The site on this bacterial anti-sigma factor antagonist posed a problem of mixed chemistry. Hydrophobic side chains lay among serines and charges of both signs, so a binder had to cover nonpolar surface while finding partners for the polar groups it buried.

The target sequence was: MKVELIDHDGVIVVSPSGEIDMYSSPELRKQLLSLIKKKTSPIIVALRDVSYIDSSGIATFVEALKRMMPYKGKLKITEIPESIMKIFNFSKLDKVFEMYETIDDAIKS

The starting design, an 84-residue minibinder, was: GNAEIDELVAEIERLAKELKGDPNDRRFLLDNVRRAREYAREGKTDHPEYEIALDGIEEFRKQLKDSEELKRVLARFLEEARKQ

Predicted structure:
């Protein structure tokens, strides 16, 4: 799994690729916590190149959301493949996260 | 206990081989079941990932349209895991 940080019109987009599981989620977590330490907001996560996510990956996003609350930071998830959206649905988290179809929509919100 | 959870995991693995449809659904179920077993073995049942895994299994079971035997075994697994 790779994690790219992309500057999209002054907004940071975190773009993981491959599978987010117990073996790969620590690197994603490290990147997210680094941005949170800087009080980055919004943080946009683009899942277009993610093929699978397990409970460790989901817990990483839940932790990030919780850690951003004290500075009213916004975590936004975008470009979610249908198979990944189903996994969010199984975890009852499809209504917890701010989800957008495109990066531009997430920025405008 | 752990012995009951291990037996239920083995039964779930066997029954999940018969699941049809998206292979990621079977993978998600098995990953959550195995993660819950690992947390139970380590005594980490108050860790947030344990409840996330159990919630995923419960929601999967509710959405399962067939395989009544798997539904029953998943219900037993959830009951046993939540005793931890």
């Amino acid at each position: 799994m790779k994690v790219e940080l992309i500057d999209h019109d002054g907004v940071i987009v975190v773009s993981p690729s491959g599978e987010i599981d117990m073996y790969s989620s620590p690197e994603l977590r490290k990147q997210l916590l680094s941005l949170i330490k800087k009080k980055t907001s919004p943080i946009i996560v683009a899942l277009r190149d993610v093929s699978y996510i397990d409970s460790s990956g989901i817990a990483t996003f839940v932790e990030a959301l919780k850690r951003m609350m004290p500075y009213k930071g916004k975590l936004k998830i975008t470009e979610i493949p249908e198979s990944i959206m189903k996994i969010f649905n199984f975890s009852k988290l499809d209504k917890v996260f701010e989800m957008y179809e495109t990066i531009d929509d997430a920025i405008k919100s | 206990g752990n012995a009951e959870i291990d037996e239920l995991v083995a039964e779930i693995e066997r029954l999940a081989k018969e699941l049809k449809g998206d292979p990621n659904d079977r993978r998600f179920l098995l990953d959550n079941v195995r993660r819950a077993r690992e947390y139970a073995r380590e005594g980490k049942t108050d860790h947030p990932e344990y409840e996330i895994a159990l919630d995923g299994i419960e929601e999967f079971r509710k959405q399962l349209k067939d395989s009544e035997e798997l539904k029953r075994v998943l219900a037993r697994f959830l009951e046993e895991a939540r005793k931890q």

All structures and outcomes described here were computed predictions, and none was measured at the bench. Each variant was compared with its parent, the best design up to that point. The binder met the target mainly through its second and third helices.

## Binder positions 27 and 49

Arg27→Glu/Glu49→Pro made predicted affinity fall sharply, and the parent was kept. Arg27 had formed a salt bridge with target Glu19 and rested against target Tyr52, while Glu49 had hydrogen-bonded to target Ser55 and Ser56. The variant could not be placed reliably. Charge reversal beside Glu19 and a helical proline unable to replace those bonds were both plausible causes.

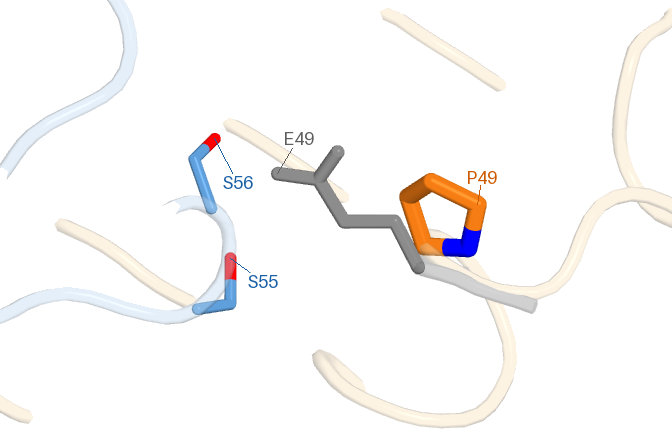
Glu49→Pro, overlaid on the parent's pose, is shown near target Ser55 and Ser56, with the old side chain gray, the new one orange and target residues blue. In every panel, a dashed line is a polar contact in that particular model; only those that persist from model to model count as bonds in the text.

## Binder positions 22 and 52

Asp22→Trp/Ile52→Leu underperformed in silico and was dropped. Loop residue Asp22 had paired with target Lys86, and Ile52, in the third helix, had lain against target Ser55 and Ala59. With no dependable pose, the cost could not be divided between the bulky indole and leucine's different branching.

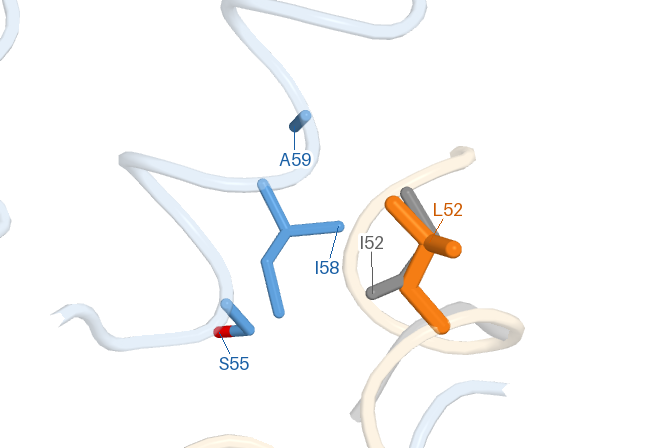
Ile52→Leu is shown with target Ser55, Ile58 and Ala59.

## Binder positions 31 and 59

Predicted binding was far weaker with Asp31→Phe/Glu59→Arg, which was discarded. Asp31 had hydrogen-bonded to target Tyr52, a bond phenylalanine could not supply. Glu59 had contacted target Phe90 and Lys92, so arginine may have brought two positive charges together, although the variant's placement was uncertain.

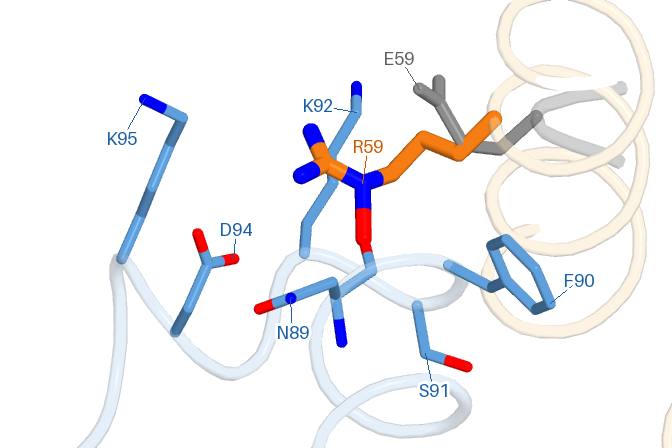
Glu59→Arg is shown near target Phe90, Ser91 and Lys92.

## Binder positions 25 and 31

Asp25→Phe/Asp31→Gly was much less likely to bind, by the model, and the parent stood. Asp25 had bridged to target Lys86 while touching target Phe90. Phenylalanine removed that charge, and glycine removed the side chain that bonded to target Tyr52, perhaps also loosening the second helix. No clear binding mode emerged.

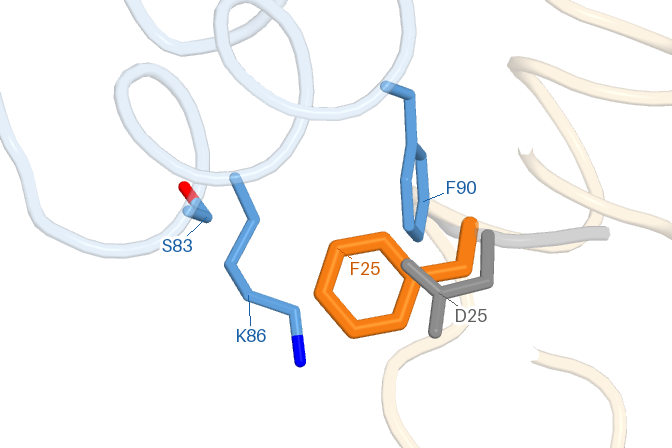
Asp25→Phe is shown with target Ser83, Lys86 and Phe90.

## Binder positions 31 and 55

Asp31→Glu/Asp55→Ser was predicted to be very harmful and went no further. Asp55, in the third helix, had only grazed target Phe90. Glutamate at 31 preserved the charge, but its extra methylene may have misaligned the bond to target Tyr52 or crowded target Asp54. The pose was too uncertain to test this.

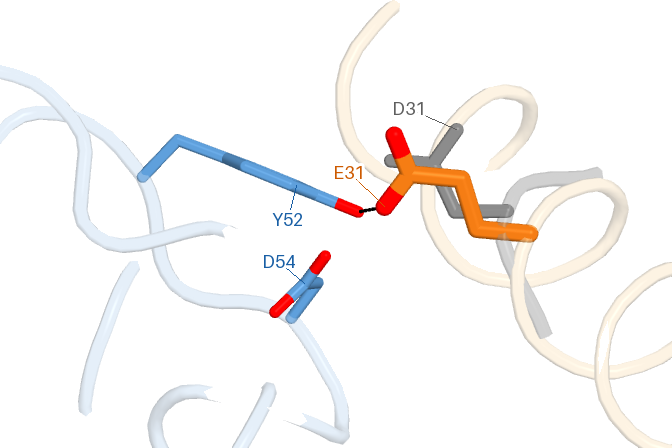
Asp31→Glu is shown with target Tyr52 and Asp54.

## Binder positions 53 and 55

With Ala53→Phe/Asp55→Glu, predicted affinity fell, so the parent remained. Both residues had made only marginal contact, Ala53 with target Ser55 and Asp55 with target Phe90. Larger side chains may not have fitted, but no trustworthy complex was available to show it.

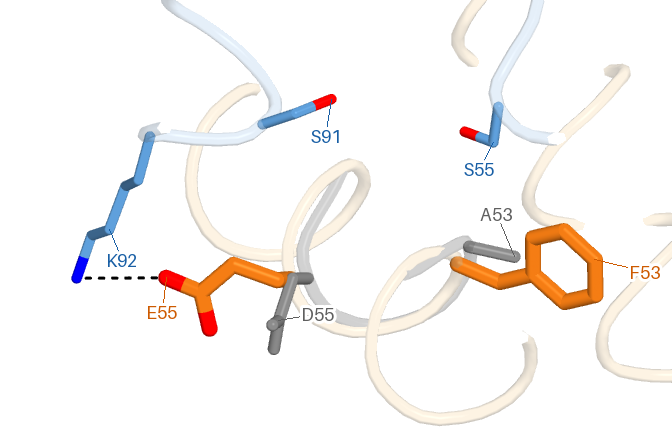
Ala53→Phe/Asp55→Glu is shown with target Ser55, Ser91 and Lys92.

## Binder positions 31 and 58

Asp31→Asn/Glu58→Ser weakened predicted binding and was set aside. Asparagine should have relieved the repulsion between Asp31 and target Asp54, but amides generally accept hydrogen bonds less strongly than carboxylates. Serine also removed a negative charge that had just reached target Lys92. The model settled on no pose, and as with the other replacements of Asp31, a second mutation confounded the result.

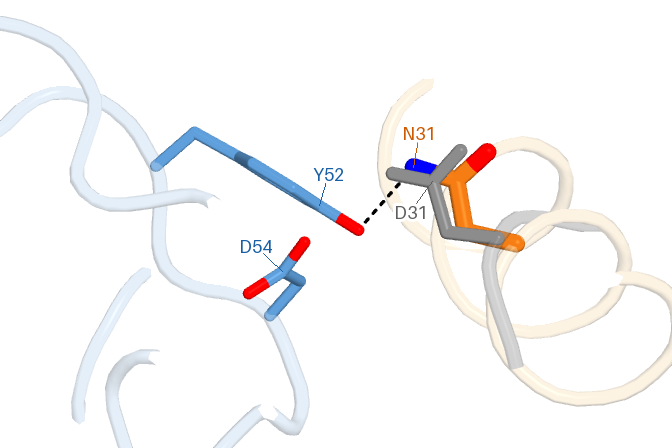
Asp31→Asn is shown with target Tyr52 and Asp54.

## Binder positions 35 and 56

Arg35→Leu/Gly56→Tyr was less likely to bind, by the model, and was not retained. Arg35 had lain against target Met22, and Gly56 had brushed target Phe90. Leucine may have been too short, or tyrosine too large for a glycine's space. Neither idea could be checked, because the docking was unreliable.

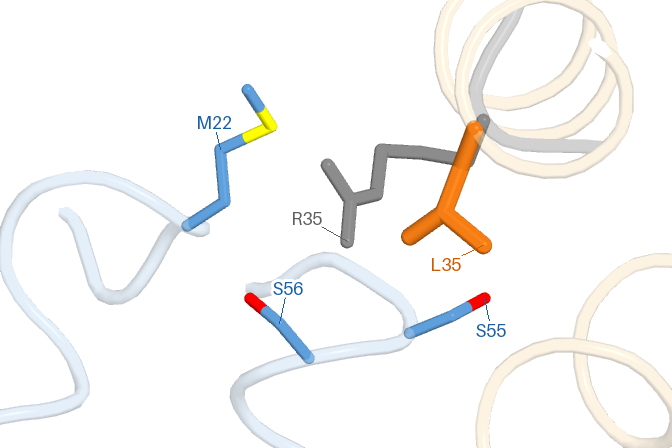
Arg35→Leu is shown with target Met22, Ser55 and Ser56.

## Binder positions 27 and 32

Arg27→Asn/Asn32→Gln underperformed badly in silico, leaving the parent in place, and could not be positioned with confidence. Asn32 had scarcely touched target Ser55, whereas Arg27 had engaged target Glu19 and Tyr52. Short, neutral asparagine could not form the salt bridge. Together with the earlier glutamate variant, this suggested a need for a long, positive side chain at 27.

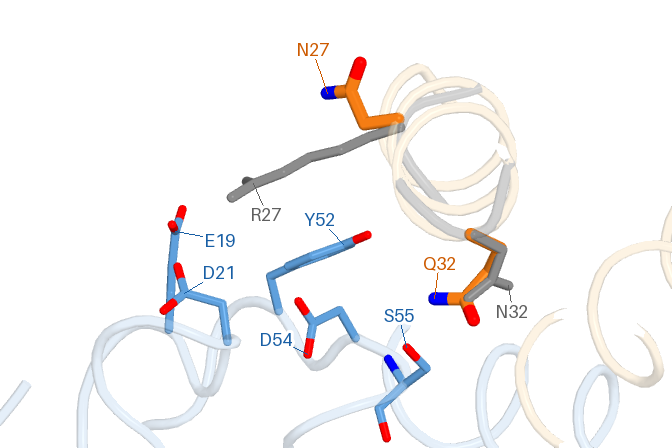
Arg27→Asn/Asn32→Gln, overlaid on the parent's pose, is shown with target Glu19, Tyr52 and Ser55.

## Binder positions 28 and 60

Phe28→Tyr/Phe60→Tyr raised predicted affinity and became the parent. Tyr28 kept the ring's contacts with target Ile87 and Phe90, and added contact with target Asp54 and a hydrogen bond to target Ser91. Tyr60 stayed against Phe90. Tyrosine probably suited this mixed surface by adding a hydroxyl without sacrificing aromatic packing. The new contacts belonged to Tyr28, although neither mutation was tested alone.

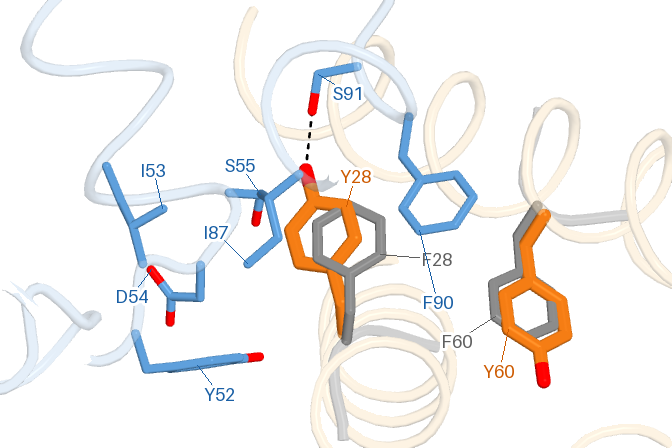
Phe28→Tyr/Phe60→Tyr is shown with target Asp54, Ile87, Phe90 and Ser91.

## Binder positions 17 and 32

Predicted binding was much stronger with Lys17→Pro/Asn32→Ser, which was carried forward. Position 17, in the first helix, had no lasting target contact before or after, and Ser32 lost asparagine's faint contact with target Ser55. Binder Tyr28 now rested on Ser55, while binder Gln63 left target Phe90. The smaller serine may have let the ring settle, but the contacts did not explain so large a gain.

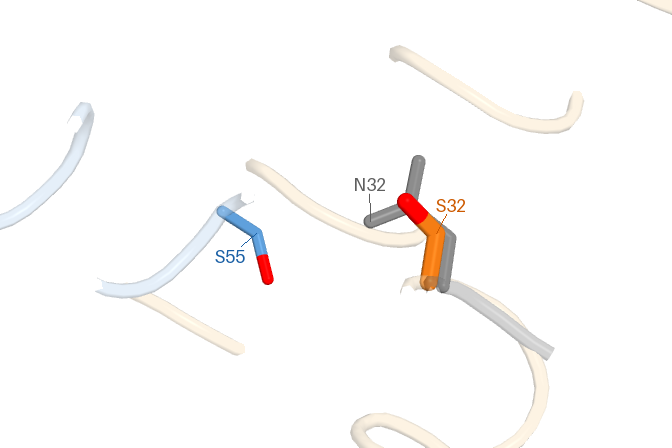
Asn32→Ser is shown with target Ser55.

## Binder positions 22 and 66

Asp22→Pro/Asp66→Glu outperformed its parent in silico and replaced it. Pro22 gave up the salt bridge to target Lys86, and position 66, also in a loop, stayed clear of the target. Binder Asn24 gained contact with target Tyr52, and binder Gln63 returned to target Phe90. Proline may have stiffened the approach to the second helix. The lost bridge was evidently dispensable here, perhaps because binder Asp25 still paired with Lys86.

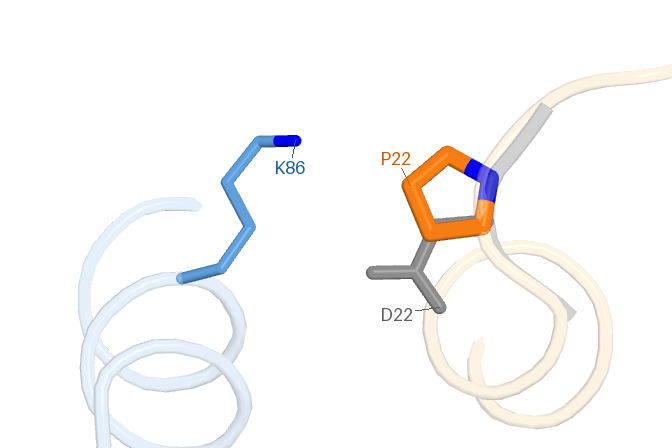
Asp22→Pro is shown with target Lys86.

## Binder positions 53 and 55

Ala53→Asp/Asp55→Glu was predicted to be harmful and was not adopted. Two marginal contacts became firmer: Asp53 hydrogen-bonded to target Ser55, and Glu55 met target Ser91. Binder Arg35 also gained a salt bridge to target Asp54. However, binder Tyr28 traded target Ile53 and Ser55 for Ile58, and a backbone hydrogen bond between binder Arg27 and target Tyr52 disappeared. The gains apparently did not repay this rearrangement.

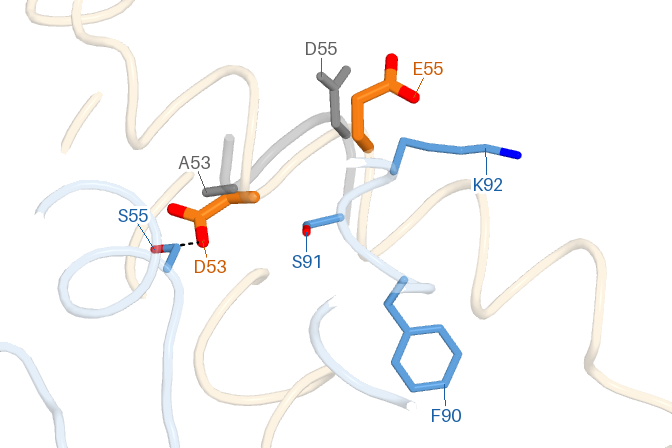
Ala53→Asp/Asp55→Glu is shown with target Ser55, Phe90, Ser91 and Lys92.

## Binder positions 25 and 49

Predicted affinity fell steeply with Asp25→Gly/Glu49→Asp, and the parent was retained. Gly25 lost the salt bridge to target Lys86 and most contact with target Phe90. Asp49, apparently too short, lost the hydrogen bonds to target Ser55 and Ser56. Binder Arg35 picked up bonds to target Asp54 and Ser56, which seemingly could not compensate.

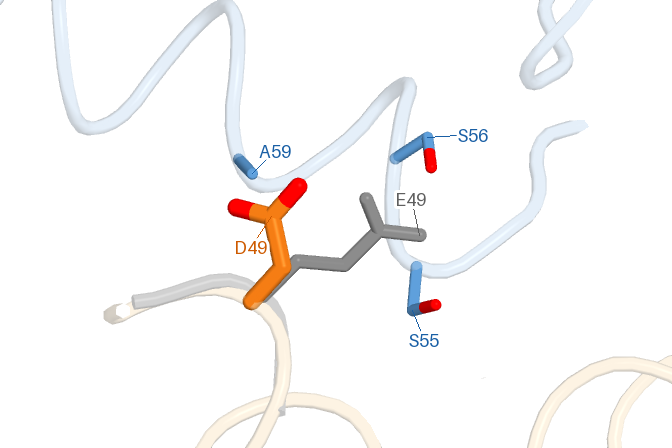
Glu49→Asp is shown with target Ser55, Ser56 and Ala59.

## Binder positions 59 and 60

Glu59→Ala/Tyr60→Trp was far less likely to bind, by the model, and was abandoned. Both positions still touched target Phe90, so their contacts offered little explanation. Binder Tyr28 shifted from target Ile53 and Ser55 towards Ile58 and Ser91, possibly in response to the larger indole.

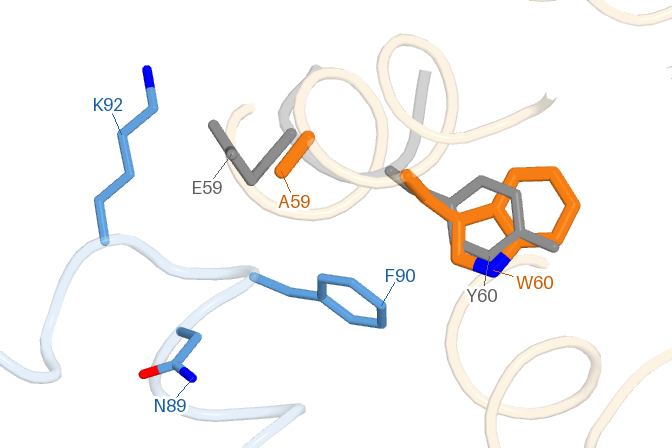
Glu59→Ala/Tyr60→Trp is shown with target Asn89, Phe90 and Lys92.

## Binder positions 38 and 49

Glu38→Val/Glu49→Tyr gave much weaker predicted binding and was rejected. Position 38 made no persistent target contact in either form. Tyr49 still touched target Ala59 and hydrogen-bonded to target Glu63, but lost target Ser55 and Ser56, while binder Tyr28 left target Ile53. As with proline and aspartate, the likely fault was failure to reproduce glutamate's bonds to the serines.

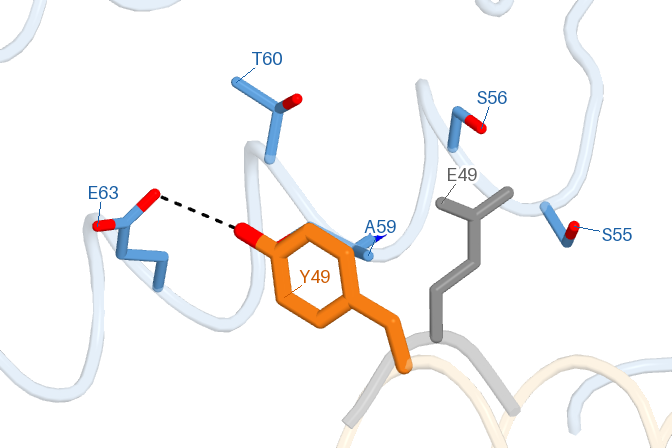
Glu49→Tyr is shown with target Ser55, Ser56, Ala59 and Glu63.

## The resulting design

The best design carried Lys17→Pro/Asp22→Pro/Phe28→Tyr/Asn32→Ser/Phe60→Tyr/Asp66→Glu. Its interface was modelled with confidence, and its predicted binding was far stronger than that of the starting design.

Its sequence was: GNAEIDELVAEIERLAPELKGPPNDRRYLLDSVRRAREYAREGKTDHPEYEIALDGIEEYRKQLKESEELKRVLARFLEEARKQ

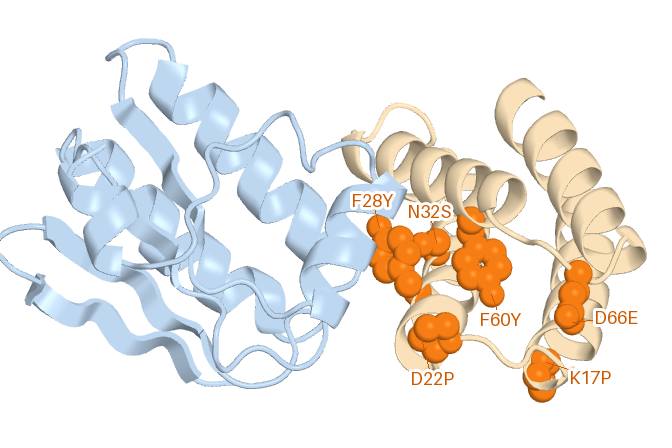
The final complex is shown with the target pale blue, the binder pale orange and side chains that differ from the start as orange spheres.

Because mutations came in pairs, preferences at single positions remained inferences. The predictions favored tyrosine at binder position 28, spanning target Ile53, Asp54, Ser55, Ile87 and Phe90, with Tyr60 also against Phe90 and Ile52 against target Ser55, Ile58 and Ala59. Around this packing, they favored polar binder residues of the appropriate charge and reach: Arg27 for target Glu19, Asp25 for target Lys86, Asp31 for target Tyr52, and Glu49 for target Ser55 and Ser56. Serine at binder position 32 and prolines at 17 and 22 accompanied gains without steady target contact. The predictions argued against resizing or neutralizing those polar anchors, adding bulk at binder positions 53, 56 or 60, and gaining peripheral bonds at the expense of Tyr28's contact with target Ile53.